# Side-chain replacements in a minibinder against a UspA domain

A phenylalanine on a strand lay at the heart of this site, where both helices of a 71-residue minibinder met its ring. The target was a UspA domain-containing protein from Pseudomonadota. All structures and binding outcomes here were computed, and none was checked by experiment.

Target sequence: MYRKILTPVDLAHRDRLSRAVDTAVDLAGHWGIPLVLVGVTEAAPSAVAHNPQEYRQKLEAYAGEISGARGVAVEAKAYTAHDPATQIDDTILKAVEETGADLVVMASHVPGLASHVPGLGDALVPSHGGRLASHAAVSVFLVR

Starting binder: SREEEARITIDYLDEMLNFLAQMRGVAERYLRTGDEEEFRRKMRNLIEMARMIVLLFLWEMAEERERERRS

Folding the sequences together gives this model.
């Protein structure tokens, strides 16, 4: 049985990720397991937040909204990266290790993931041989 | 529409193929490591998710057909 689902989110584009979050919440509720929302932000001010602490607070509020509306335990985990778009793969893998998640449910159109995700790629898209053995600790379900 | 039903079908078939590839990877890792507990645990989880992929597909297809009946 899966123990924890991890779903990356982009707070700047929540509408584009609603199918992935809804699917993750449905699965978490069905199995009675927690969901972790992972967000990646930059240290500099952005359209979403002036700093990483504000970003974290917004991500926690989003998780609380979902938890209250859907009755699923939803946690938030925010990461800071110099360039979130290019560092999302490594950040997801770090988050998997830190949270103990064993299933990732994510949107297939997240930048840098669907077409060339070497850290996640062998199990999802067979683009090269078994380089991913150390990263095969987690299942990945892509929501289109 | 028939077109939307086909799109839903393709999306879920692509995810099923993805999960079959993950199962193959788990089996290949077992052949390298001999870790029976890891193999059984991961395979059980992947099979359970494959089952849920079918249920999600059936549910979304039923919703599309209901939408078409009401239109």
């Amino acid at each position: 049985m899966y123990r924890k689902i991890l779903t990356p989110v982009d707070l700047a584009h929540r509408d584009r990720l609603s199918r992935a979050v809804d699917t993750a919440v449905d699965l978490a509720g069905h199995w009675g397991i927690p969901l972790v929302l992972v967000g990646v932000t930059e240290a500099a001010p952005s359209a979403v937040a002036h700093n990483p602490q504000e970003y974290r607070q917004k991500l926690e509020a989003y998780a609380g909204e979902i938890s209250g509306a859907r009755g699923v335990a939803v946690e938030a985990k925010a990461y800071t990266a110099h360039d979130p778009a290019t560092q999302i793969d490594d950040t997801i893998l770090k988050a998997v290790e830190e949270t103990g998640a064993d299933l990732v449910v994510m949107a297939s159109h997240v930048p840098g993931l669907a077409s060339h995700v070497p850290g996640l790629g062998d199990a999802l898209v067979p683009s090269h041989g078994g380089r991913l053995a150390s990263h095969a600790a987690v299942s990945v379900f892509l929501v289109r | 529409s028939r077109e939307e039903e086909a799109r839903i079908t393709i999306d879920y078939l692509d995810e099923m193929l993805n999960f079959l590839a993950q199962m193959r990877g788990v089996a290949e890792r077992y052949l390298r490591t001999g870790d029976e507990e890891e193999f059984r645990r991961k395979m059980r989880n992947l099979i359970e998710m494959a089952r849920m992929i079918v249920l999600l597909f059936l549910w979304e297809m039923a919703e599309e057909r209901e939408r078409e009946r009401r239109s």

Binder helix 1 ran along target residues Val140 to Arg144, including that phenylalanine, Phe141. Helix 2 also reached the target's N-terminus and the helical surface around Trp31. Each mutant was built on the incumbent, the best design so far, and compared with it. Replaced residues always belonged to the binder, and their contact partners to the target.

## M49L

Met49, on helix 2, packed against Tyr2, Leu27 and Phe141. Computationally, the M49L mutant bound better than the start and became the incumbent. Leucine kept both aromatic partners and traded Leu27 for Leu103, perhaps fitting this hydrophobic patch more snugly. On helix 1, binder Asp14 took over Glu15's salt bridge to target Arg144.

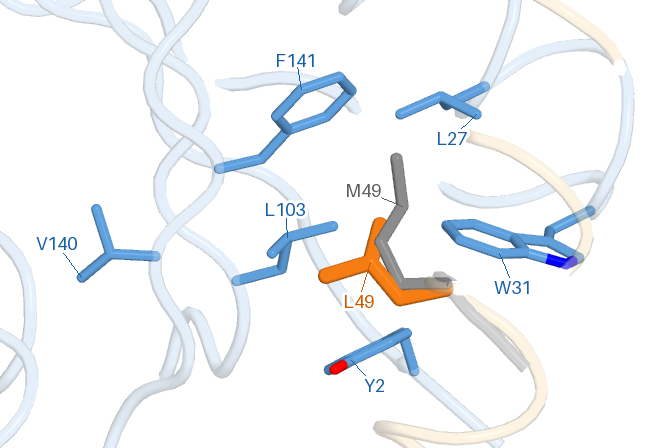
M49L, with the old side chain gray, the new one orange, and target residues including Tyr2, Leu103 and Phe141 blue. Here and below, any dashes link polar atoms that lie close in one sampled model; the text goes by what most predictions agree on, which may be fewer bonds.

## R51H

Arg51, on helix 2, only grazed His30. Predicted affinity was lower with R51H. Histidine found no lasting partner, and binder Asp14 stopped packing against target Arg144, but these small differences did not clearly explain the decline.

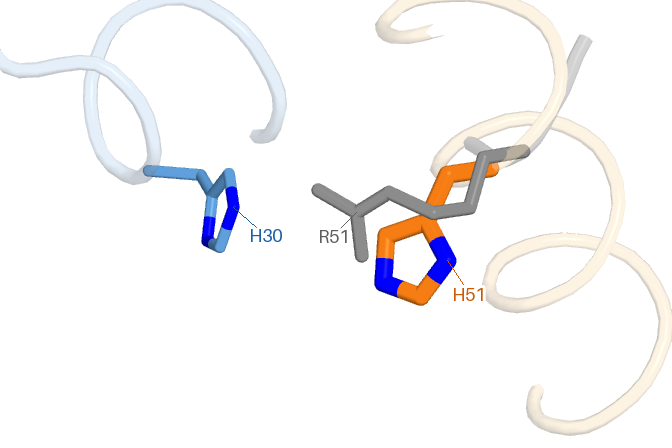
R51H beside target His30.

## K42M and L49I

Lys42, on helix 2, hydrogen-bonded to the Ala136 backbone, while Leu49 touched Tyr2, Leu103 and Phe141. Replacing both brought a large decline in predicted binding. The mutant could not be placed reliably. Isoleucine's branching near the backbone may have fitted poorly, though either replacement could have been responsible.

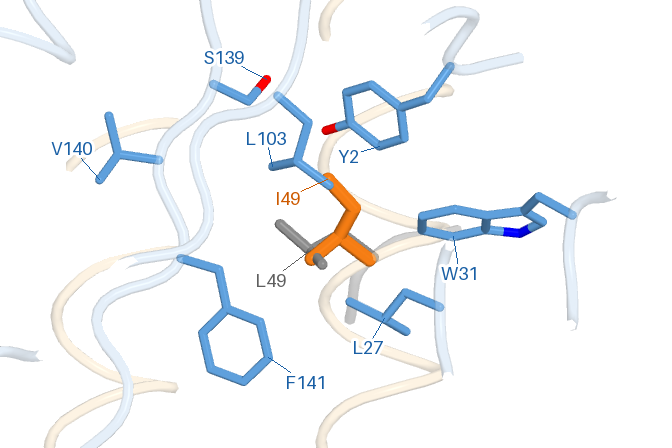
L49I laid onto the earlier design's pose, near target Tyr2, Leu103 and Phe141.

## D14L and M52V

Asp14 paired with Arg144, and Met52, on helix 2, lay against Leu27, His30 and Trp31. Modelled binding appeared unchanged after both replacements, so the incumbent stayed. Leu14 packed against Ala123 and Arg144, while Val52 lost His30. Binder Glu15 regained its salt bridge to target Arg144, possibly compensating for the missing aspartate.

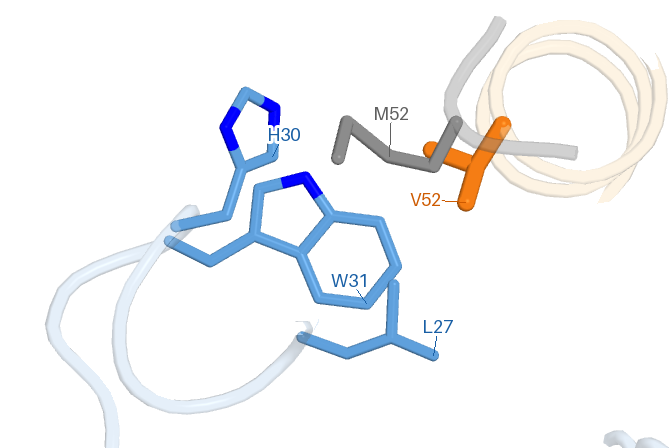
M52V with target Leu27, His30 and Trp31.

## L46F and L49Q

Leu46 brushed Tyr2 and Ser139, one turn from where Leu49 met Tyr2, Leu103 and Phe141. The double mutant's predicted grip was far looser, and no dependable binding geometry emerged. A polar amide among hydrophobic residues was a plausible cost, as was crowding by phenylalanine.

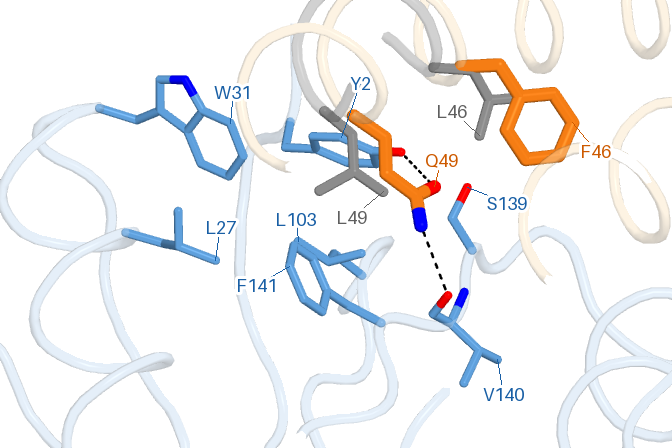
L46F and L49Q near target Tyr2, Leu103, Ser139 and Phe141.

## M52A

Met52 spanned Leu27, His30 and Trp31. With M52A, the binder was computed to bind comparably to the incumbent, which was retained. Alanine reached only Trp31, and binder Leu49 and Leu56 lost contact with target Phe141. The contacts did not explain this tolerance, but a long side chain at 52 seemed dispensable.

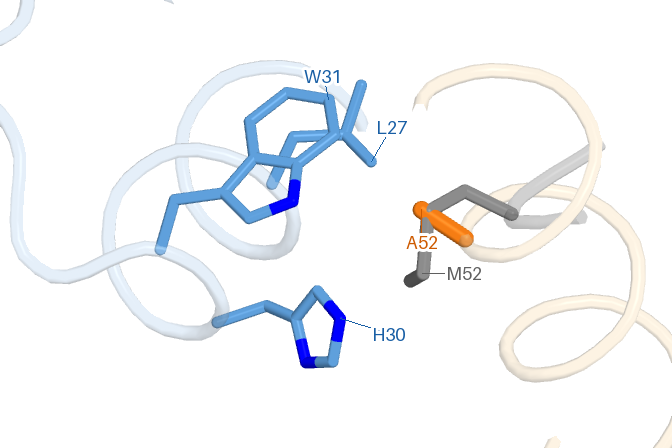
M52A facing target Leu27, His30 and Trp31.

## K42L and R44V

Lys42 bonded to the Ala136 backbone, and nearby Arg44 scarcely reached Met1. Predicted affinity was far lower with K42L and R44V together. Without a trustworthy model of the complex, the cause remained unclear, and neither replacement could be blamed alone.

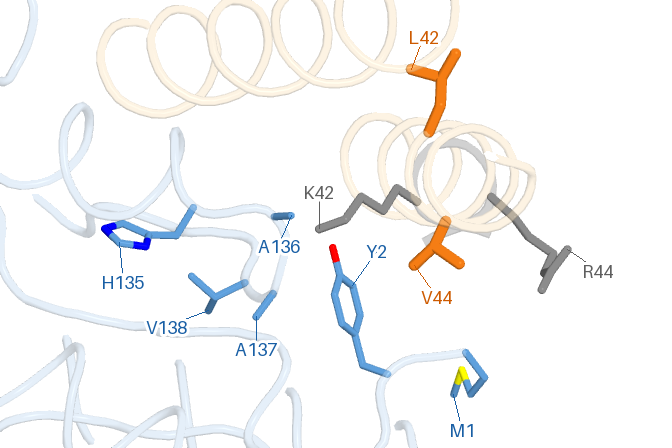
K42L and R44V laid onto the earlier design's pose, near target Met1, Ala136 and Ala137.

## E15S

In the incumbent, Glu15 formed a salt bridge with Arg19, touched Phe141 and bonded to the Arg144 backbone. E15S improved predicted binding and was carried forward. Serine kept the Phe141 contact and hydrogen-bonded to the Leu142 backbone. Its short, hydroxyl-bearing side chain probably suited the close approach of helix to strand.

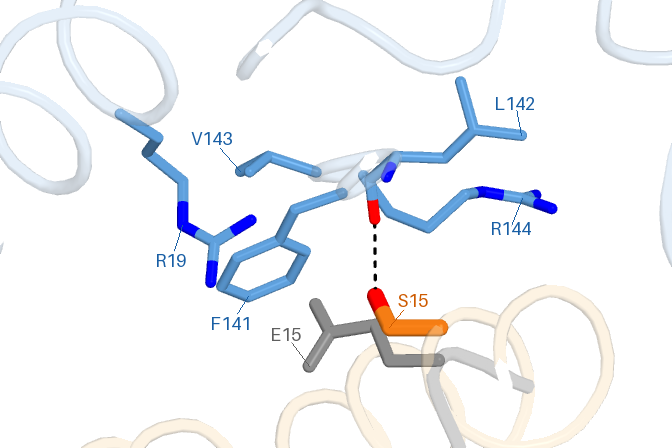
E15S with target Arg19, Phe141, Leu142 and Arg144.

## E48V

Glu48, on helix 2, leaned on Trp31 and hydrogen-bonded to it. Computed binding seemed unaltered by E48V, which was not kept. Valine packed against Tyr2 and Trp31, so added nonpolar contact may have offset the lost bond.

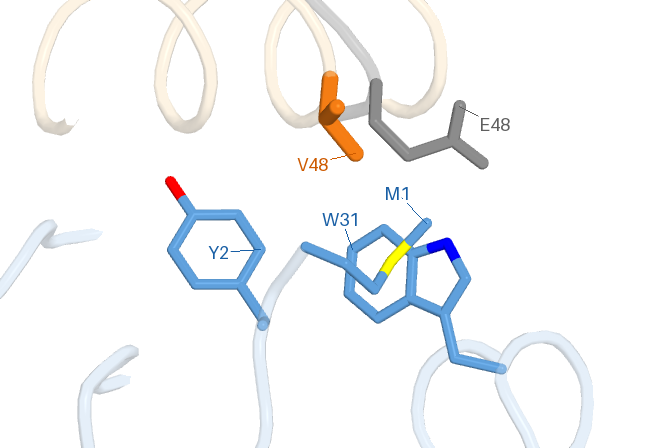
E48V near target Met1, Tyr2 and Trp31.

## N45E and L46R

Asn45, on helix 2, packed against Met1 and Tyr2 and bonded to the Met1 backbone, while Leu46 skimmed Tyr2 and Ser139. This mutant's modelled hold was much weaker. Glu45 retained only a hydrogen bond from its own backbone to Tyr2, and Arg46 made merely glancing contacts. Lost packing at the target's N-terminus likely contributed, although the two effects were not separated.

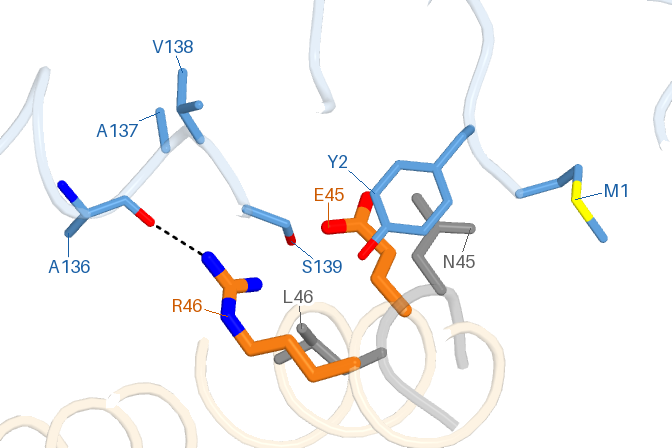
N45E and L46R with target Met1, Tyr2, Val138 and Ser139.

## K42R and W59R

Lys42 touched Ala136 and bonded to its backbone, whereas Trp59, late in helix 2, had no consistent partner. In the computation, the double mutant compared favorably with the incumbent and succeeded it. Arg42 preserved the backbone bond, and Arg59 formed a salt bridge with Asp26. That charge pair offered a likely explanation, but neither replacement was tested alone.

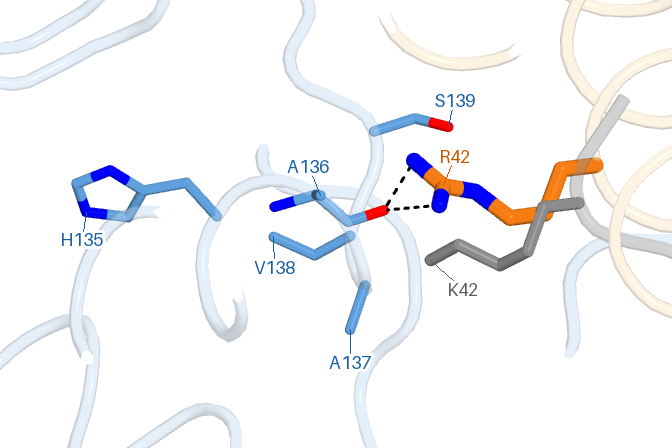
K42R beside target residues His135 to Ser139.

## S15L

Ser15 contacted Phe141 and bonded to the Leu142 backbone. Expected affinity fell sharply with S15L. Leucine packed against both residues but could not make that bond, and binder Asp14 lost its salt bridge to target Arg144. Extra bulk and the missing hydroxyl probably disturbed the fit along the strand.

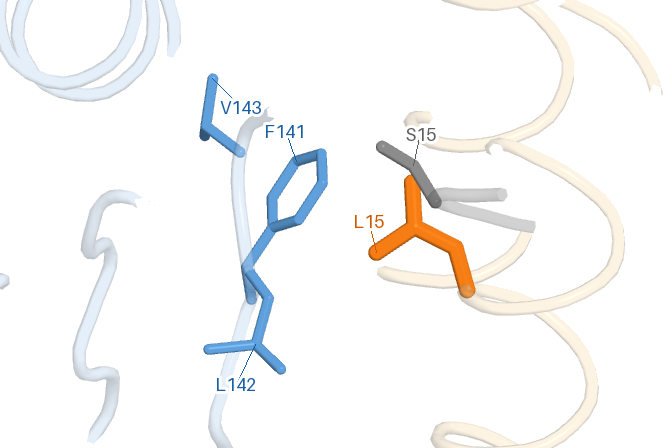
S15L against target Phe141, Leu142 and Val143.

## N18L

Asn18, on helix 1, rested against Leu142. Replacing it with leucine made no appreciable difference to predicted binding, and the incumbent stood. Leu18 touched Val140 as well as Leu142, suggesting room for a hydrophobic group but little reward for one.

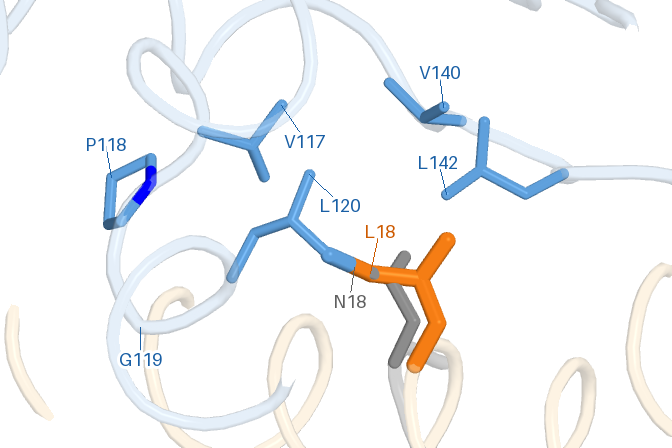
N18L near target Val117 to Leu120, Val140 and Leu142.

## E60D

Glu60, on helix 2, made a salt bridge with Arg19. Modelled binding looked much the same after E60D, which was not adopted. The shorter aspartate held no steady contact, so this charge pair apparently contributed little.

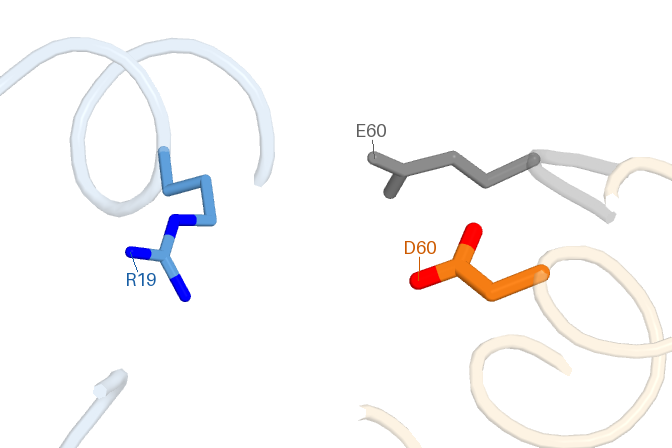
E60D and target Arg19.

## N45W

Asn45 engaged Met1 and Tyr2 through packing and hydrogen bonds. The N45W mutant's predicted grip was looser than the incumbent's. Tryptophan kept both neighbors and added Asp102, but lost the bond to the Met1 backbone. More surface apparently could not make up for a well-placed amide.

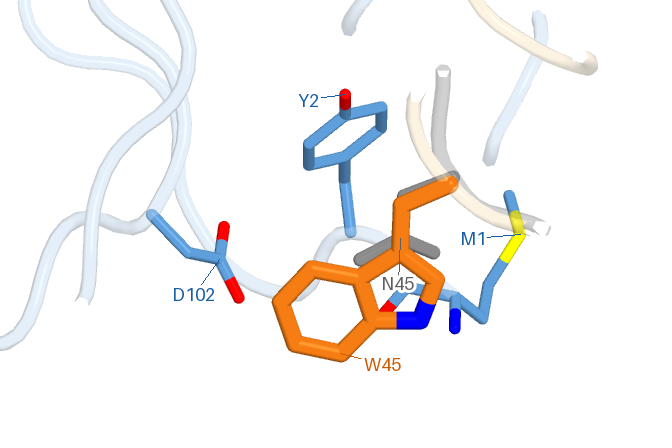
N45W with target Met1, Tyr2 and Asp102.

## Q22S

Gln22, on helix 1, lay against Val140 and hydrogen-bonded to its backbone. Computationally, Q22S bound less well than the incumbent. Serine only grazed Gly119 and Val140, probably being too short to bond to the strand. Binder Glu48 also lost its contacts with target Trp31.

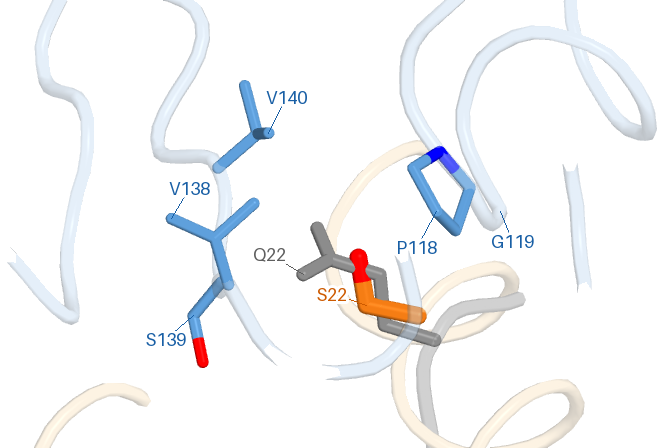
Q22S near target Gly119, Ser139 and Val140.

## L56H

Leu56, on helix 2, packed against Phe141. Predicted affinity was lower for L56H. Histidine still touched the ring, but binder Ser15 no longer did. The more polar imidazole was presumably a poorer match for this hydrophobic surface.

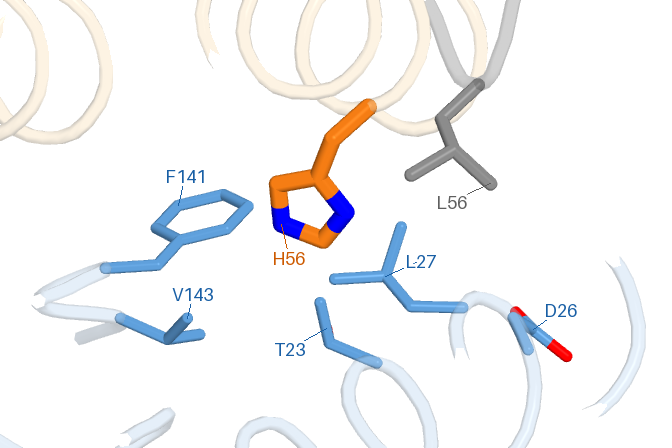
L56H among target Thr23, Leu27, Phe141 and Val143.

## F19V and R42L

Phe19, on helix 1, had no stable target contact in the incumbent, and Arg42 bonded to the Ala136 backbone. Together, F19V and R42L brought a large improvement in predicted binding, and both were kept. The binder shifted, with Val19 brushing Val140 and Leu42 packing against Ala137. A smaller residue at 19 may have let the helices settle differently, but the credit could not be divided. Leu42 had fared badly alongside R44V, so the accompanying residues evidently mattered.

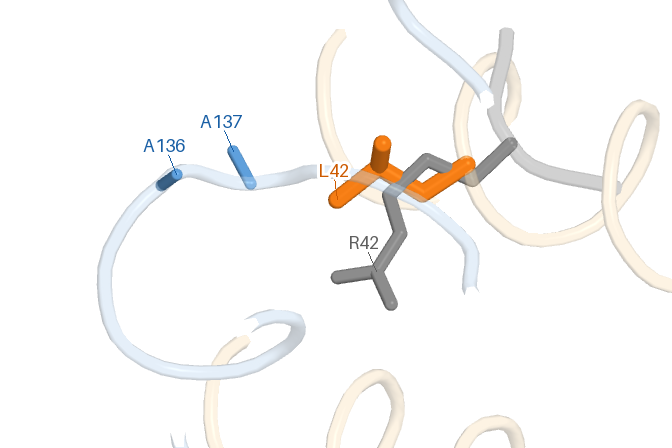
R42L beside target Ala136 and Ala137.

## D14E

Asp14 formed a salt bridge with Arg144. Computed binding appeared unchanged after D14E, leaving the incumbent in place. Glutamate made the same bridge, suggesting that the flexible arginine accommodated either length of acid.

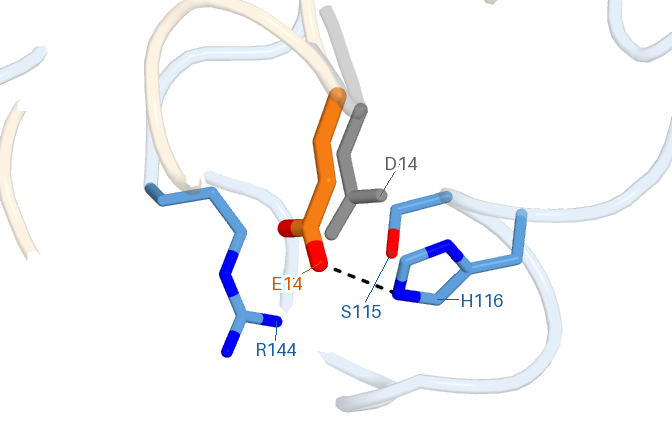
D14E with target Ser115, His116 and Arg144.

## The final design and what the target favored

The best design was the one reached with F19V and R42L. Relative to the start it carried E15S, F19V, K42L, M49L and W59R, and it was predicted to bind far better, with a confidently modelled interface.

Final binder: SREEEARITIDYLDSMLNVLAQMRGVAERYLRTGDEEEFRRLMRNLIELARMIVLLFLREMAEERERERRS

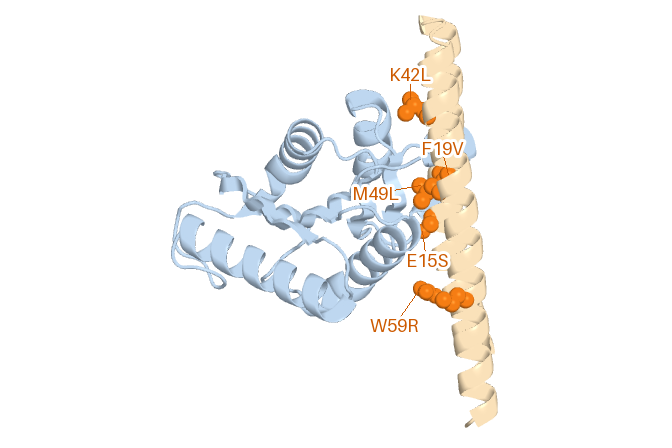
The final complex, with the target pale blue, the binder pale orange and side chains differing from the start as orange spheres.

The predictions favored aliphatic side chains around target Phe141, supplied by binder Leu49, Ile53 and Leu56. Beside this core, they favored polar groups sized to reach the target's backbone: binder Ser15 to Leu142, Gln22 to Val140 and Asn45 to Met1. Binder Val19 with Leu42 was favored as a pair, and Arg59 opposite target Asp26 likewise had support only from a double replacement.

Binder positions 14, 18, 48, 52 and 60 tolerated the alternatives tried. The predictions argued against leucine at 15, a short side chain at 22, a bulky ring at 45 and histidine at 51 or 56. Double replacements that removed Leu46 or Leu49 also fared very poorly. Overall, the models preferred a hydrophobic center flanked by accurately placed backbone hydrogen bonds over simply adding contact area.